A tryptophan, next to a proline in a loop, stands out in the largely acidic site on this target, a 2Fe-2S ferredoxin from Nitrospirota. The binder is a 92-residue miniprotein that faces it mainly with helices 3 and 4. Nothing here is measured in a lab: structures and outcomes alike are computed.

Target sequence: MSMPHVTFLHSQGRSGSVPRNTTLLDAAKELGFPLNHDCGGNASCTTCRVEVQSGGEHLSEIDFEEQDLLDREALSEPWHRLGCQAKVLGDVIVKVPETKWAAPTTEKSEAQGVDIR

Starting binder: SDPELRELYRTARAFMRNPELADEAEKIVERMLRKFKGDQKIYLFVQQFKSVIKLAKKVLENPKNGKYRRKFRRRLRIFRRLFERFLREQQQ

Co-folded model of the target and the binder:
Amino acid sequence: MSMPHVTFLHSQGRSGSVPRNTTLLDAAKELGFPLNHDCGGNASCTTCRVEVQSGGEHLSEIDFEEQDLLDREALSEPWHRLGCQAKVLGDVIVKVPETKWAAPTTEKSEAQGVDIR
Amino acid sequence: SDPELRELYRTARAFMRNPELADEAEKIVERMLRKFKGDQKIYLFVQQFKSVIKLAKKVLENPKNGKYRRKFRRRLRIFRRLFERFLREQQQ
Repeated sequence: MSMPHVTFLHSQGRSGSVPRNTTLLDAAKELGFPLNHDCGGNASCTTCRVEVQSGGEHLSEIDFEEQDLLDREALSEPWHRLGCQAKVLGDVIVKVPETKWAAPTTEKSEAQGVDIR
Repeated sequence: SDPELRELYRTARAFMRNPELADEAEKIVERMLRKFKGDQKIYLFVQQFKSVIKLAKKVLENPKNGKYRRKFRRRLRIFRRLFERFLREQQQ
């Protein structure tokens, strides 16, 4: 069974294959793309928000808590998902808003930029 | 035009008038999610419909919980706007 391919559309974006049921946040970590996650992935903030471009049917179903947080933050468009909650079940392309990209830097990472494989 | 889309629209309108139809609406929504897996725009809209149905069920199961009622009213208002936009886009 082939692993899902995830693409993060961003000026420093990445793509690659990850195991099924990997969250978009964890997929970003595995691919070296520093997706912001101020609340540590507990669905209590929207800093890990992504916008689904294609393959939305390949993400786990949005649940009540995720949808309610997005609604409270006026982010109710159908393509919004929290990267810490959405699990990858198949190929998907998501856009990361430029204002939500975090670069938790070490000196080496900052100097080298993002490695796309 | 598409009979499945017409059923979806009727179901959404009926549910918005009477959220007690949540169980019936859910059955139709689950079928629509399967049918429209290849059409992301329709699929994402149907997911939005499912989310408001699930919240309606929480309100019905927890009638004393005003927090669920307030969340449902907000989600329903949002869903109504999303539905009206979806209709315009599908007809144009």

Each variant is compared with its parent, the best design up to that point. Substitutions are always in the binder.

Q: Suppose someone swaps in Y43W. Is that a predicted upgrade for binding?

A: Yes, an upgrade. On binder helix 3, Y43 rests against target E57, while W43 covers both G56 and E57. Glycine leaves the backbone exposed, so the broader ring probably finds a flat surface to lie on. Binder Q40 and K54 also gain packing, though binder K71 loses its salt bridge to target D68. This variant becomes the parent.

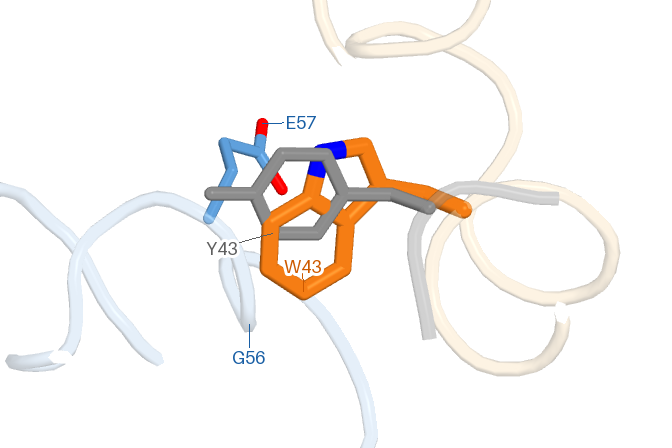
Y43W beside target G56 and E57, with the old side chain gray, the new one orange and target residues blue. In every panel, a dashed line is a polar contact in that particular model; the text counts only contacts that most of the models share.

Q: The L44W variant and the parent are predicted to bind about equally. True or false?

A: False; the variant is predicted to bind far worse. L44, on helix 3, nestles against target P78 and W79. Tryptophan keeps both contacts and reaches V52, but binder Q40 loses its packing on target Q53 and S54 and its hydrogen bond to G55. The ring may be too bulky here, nudging the helix out of place.

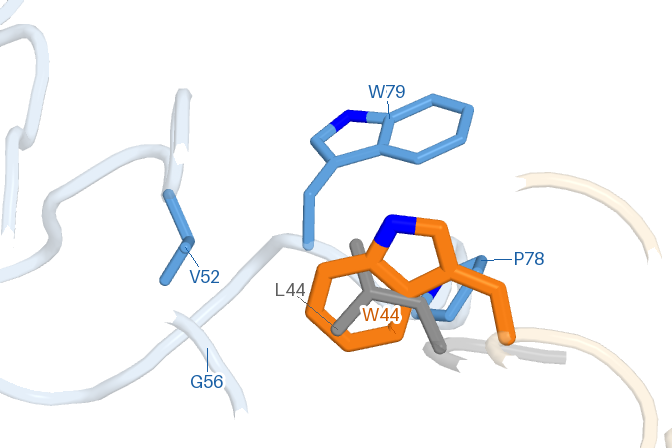
L44W with target V52, G56, P78 and W79.

Q: Is the K71M variant expected to lose grip on the target?

A: No, its predicted grip stays about the same. In the parent, K71 on helix 4 pairs with target E65 and lies against D68. Methionine gives up the charge, keeps D68 and adds F64, while binder K67 takes over the pairing with E65. These exchanges may cancel, and the parent is kept.

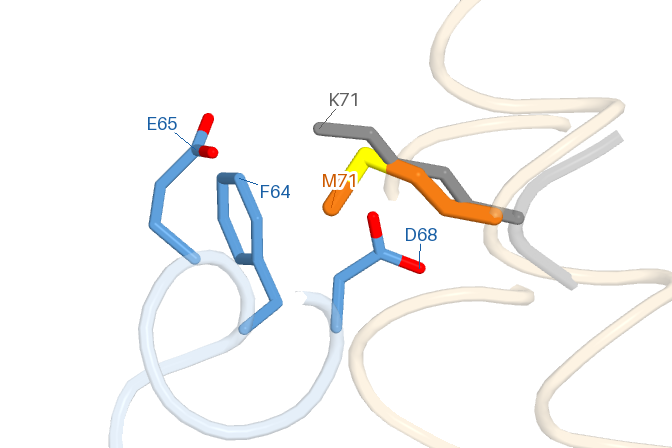
K71M with target F64, E65 and D68.

Q: Would E61D be an upgrade for predicted binding?

A: No, more of a wash. Binder E61, on helix 3 and distinct from the target's own E61, makes no lasting contact with the target. Neither does the shorter aspartate, which probably explains why little changes. The parent stays.

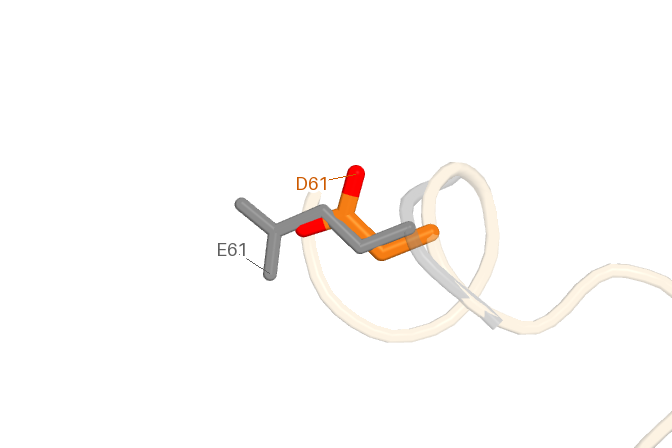
E61D, with no target residue near enough to be drawn.

Q: True or false: K54R+I78L matches the parent in predicted binding?

A: False; it is predicted to bind worse. On helix 3, R54 keeps the lysine's salt bridge to target E61 and adds packing on F64 and a hydrogen bond to the I62 backbone. On helix 4, I78 touches target D71 and S76, but L78 reaches only D71. Leucine's different branching may fit less well, though neither substitution is tested alone.

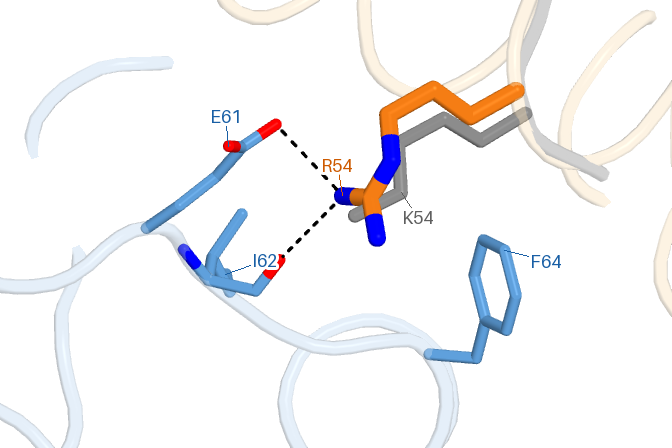
K54R with target E61, I62 and F64.

Q: If W43R+I78N is made, does its modelled grip loosen?

A: Yes, greatly. The variant has no reliable pose, so its contacts cannot be read. It removes the ring lying on target G56 and E57 and the hydrophobic side chain against D71 and S76. Putting polar residues in place of packing on both helices may be too much, but their shares of the loss are unknown.

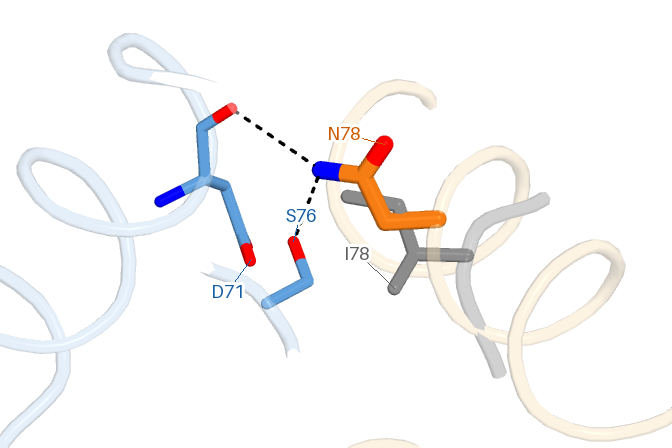
I78N with target D71 and S76.

Q: Suppose L44I+I78N goes in. Do the predictions call it an upgrade?

A: No, a downgrade. Binder I44 holds target W79 but lets go of P78, as does binder Q48. Binder N78 only grazes target D71 and no longer meets S76. Both substitutions thin the packing around the same target loop, so either could contribute, and a new hydrogen bond from binder Q48 to target Q67 does not make up for it.

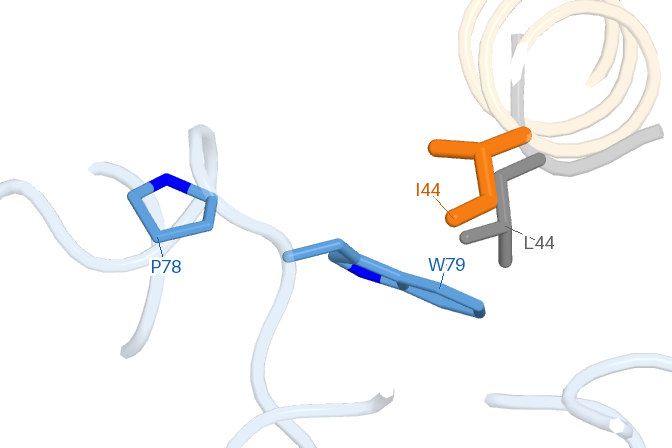
L44I with target P78 and W79.

Q: Claim: L44E and the parent have about the same predicted affinity. True or false?

A: False; the variant's predicted affinity is far lower. Binder E44 touches target P78 but loses W79, and binder Q40 again slips from target Q53, S54 and G55. A carboxylate is probably costly to bury against these rings, especially on an already acidic surface. Together with L44W, this suggests that both size and hydrophobicity matter here.

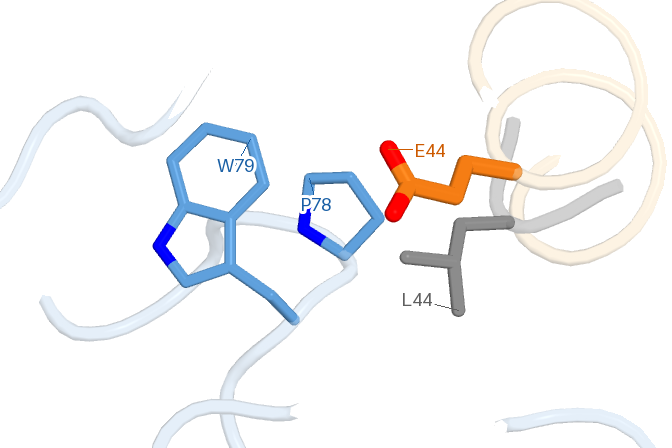
L44E with target P78 and W79.

Q: Would K37E be expected to lose grip?

A: No, its computed grip is about unchanged. K37, in a binder loop, only brushes target E57. Glutamate packs against that residue, bringing two negative charges together. This edge of the interface may be exposed enough for water to soften the repulsion. The parent is kept.

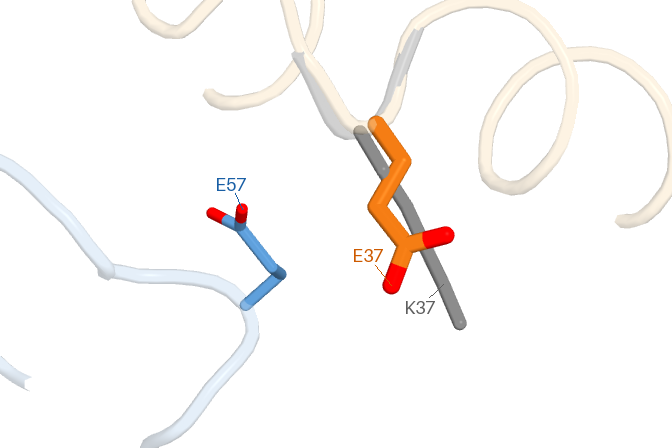
K37E beside target E57.

Q: Suppose someone tries K71Y. Is an upgrade in binding predicted?

A: No, a downgrade. Tyrosine trades the salt bridge to target E65 for a hydrogen bond and packs against F64, E65 and D68. Across the interface, however, binder Q40 loses its hydrogen bonds to target G55 and G56. Since methionine is tolerated at 71, lost charge is an unlikely explanation; the rigid ring may instead shift how the binder sits.

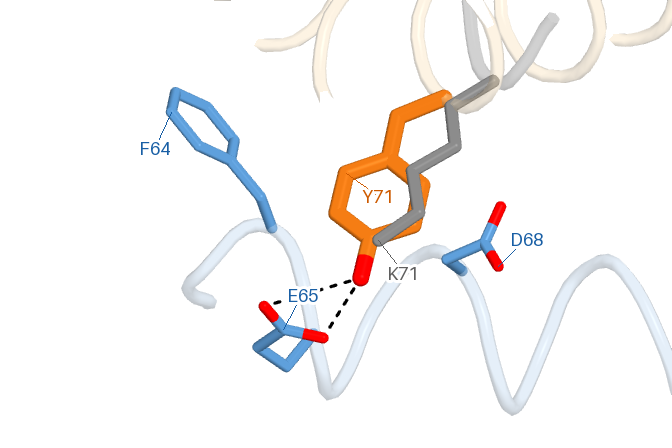
K71Y with target F64, E65 and D68.

Q: K50L+R74L is predicted to bind about as well as the parent. True or false?

A: False; the prediction is weaker binding. Binder K50 on helix 3 forms a salt bridge with target E61, and R74 on helix 4 forms one with D68 while touching D71 and R72. L50 scarcely reaches E61, and L74 keeps only D71. Losing two charge pairs on an acidic surface is the likely cause, though their separate costs are unknown.

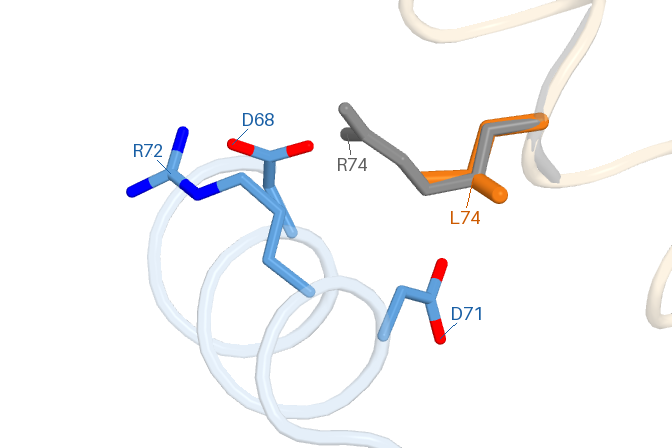
R74L with target D68, D71 and R72.

Q: Does L44A+R85N lose its modelled grip?

A: Yes, the predicted grip loosens. Binder A44 still touches target P78 but falls short of W79. On helix 4, N85 loses the arginine's salt bridge to target E77, although binder R81 steps in. That replacement makes the missing W79 contact a plausible cause, but the pair cannot be separated.

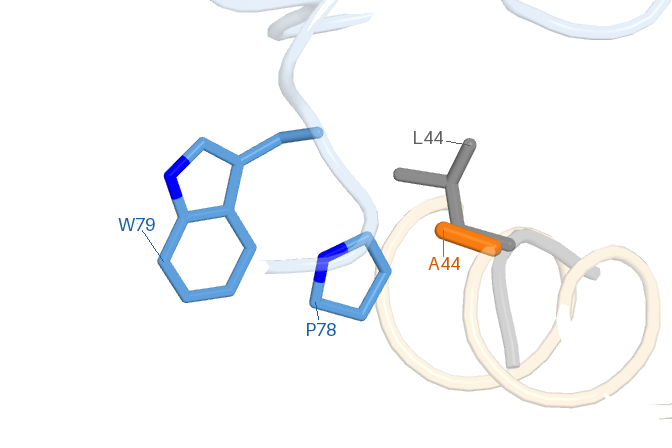
L44A with target P78 and W79.

Q: Is Y68F a predicted upgrade?

A: No, it is about even. Binder Y68, on helix 4, touches target F64 in the starting design but has no consistent target contact in the parent. Phenylalanine has none either, so the hydroxyl appears to add little. The parent stays.

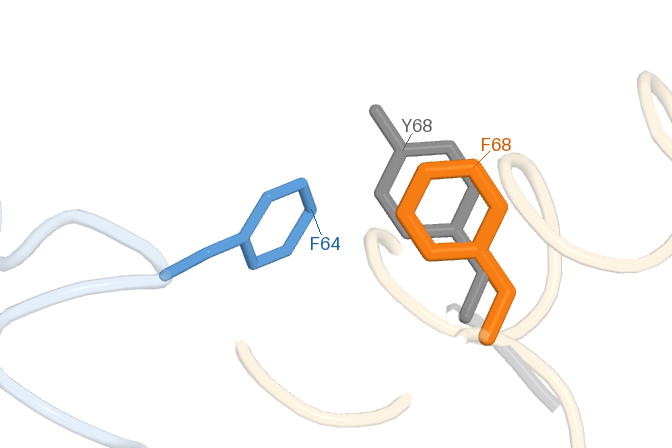
Y68F near target F64.

Q: True or false: Q40M and the parent bind about equally in the predictions?

A: True, about equally. Q40, on helix 3, lies against target Q53 and S54 and hydrogen bonds to the backbone of G55 and G56. Methionine loses those bonds but packs on S54 and G56. A similarly sized, flexible side chain seems to suffice, so Q40's lost bonds in earlier variants may signal a shifted pose more than cause the decline. Q40 is retained.

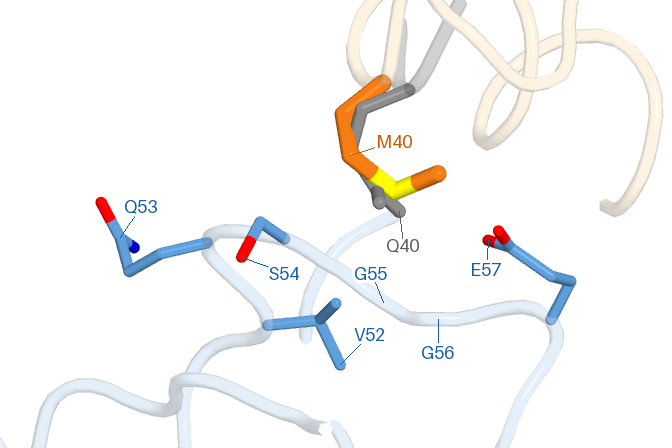
Q40M with target residues V52 through E57.

Q: If Q40R is made, is it expected to lose grip?

A: Yes, its predicted grip loosens sharply. Binder R40 hydrogen bonds to the backbone of target V52 and Q53, abandoning S54, G55 and G56. Binder L82 also comes off target P78. The longer, charged side chain probably cannot settle where glutamine and methionine fit.

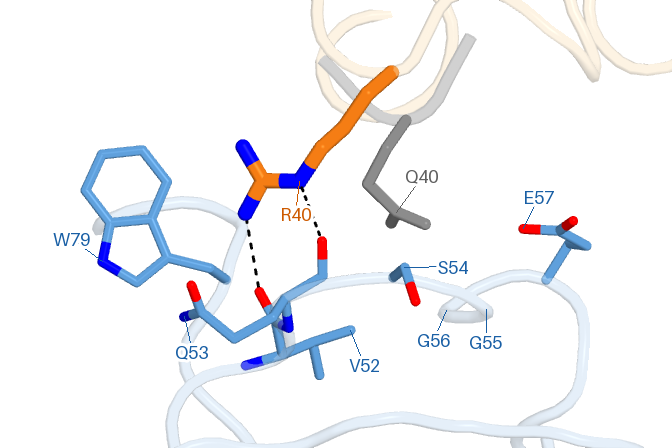
Q40R with target residues V52 through E57 and W79.

Q: Suppose someone swaps in Q48S+Y68L. Is that a predicted upgrade for binding?

A: Yes, an upgrade. On helix 3, the smaller S48 touches target P78 just as glutamine does, while binder L68, like the tyrosine, makes no lasting target contact. Binder K71 regains its salt bridge to target D68, and binder K54 loses packing on target E61. Smaller side chains might let the helices settle better, but the contacts do not clearly explain the gain, and neither substitution can claim it alone. Both are carried forward.

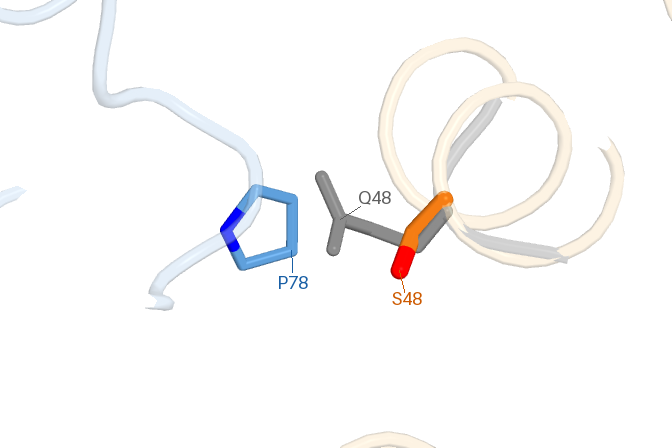
Q48S beside target P78, with the old binder laid onto the new pose.

The best design overall is Y43W+Q48S+Y68L. It is predicted to bind far better than the starting design, with a confidently modelled interface.

Final binder: SDPELRELYRTARAFMRNPELADEAEKIVERMLRKFKGDQKIWLFVQSFKSVIKLAKKVLENPKNGKLRRKFRRRLRIFRRLFERFLREQQQ

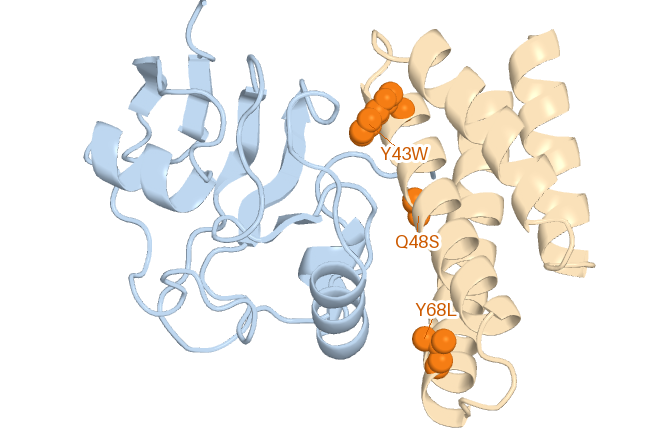
The whole final complex, with the target pale blue, the binder pale orange and side chains that differ from the start as orange spheres.

For this target, the predictions favor well-fitted packing on the loops and positive charge facing the acidic residues. Binder helix 3 does best with tryptophan at 43 over target G56 and E57, leucine at 44 against P78 and W79, and glutamine or methionine at 40 beside S54 and G56. Serine at 48 and leucine at 68 are favored as a pair. On helix 4, the best design keeps I78 against target D71 and S76, and L82 against E77 and P78.

Its salt bridges run from binder K50 and K54 to target E61, K71 and R74 to D68, R75 to D71, and R85 to E77, although the charge at 71 appears dispensable. Binder positions 37 and 61 tolerate the substitutions tried.

The predictions disfavor bulk or negative charge at binder position 44, arginine at 40, tyrosine at 71, and removing the charges at 50 and 74 together. Every variant that replaces I78 also fares worse, though always alongside another substitution. Extra local contacts are no guarantee of a gain, since a larger side chain can add them while the fit elsewhere suffers.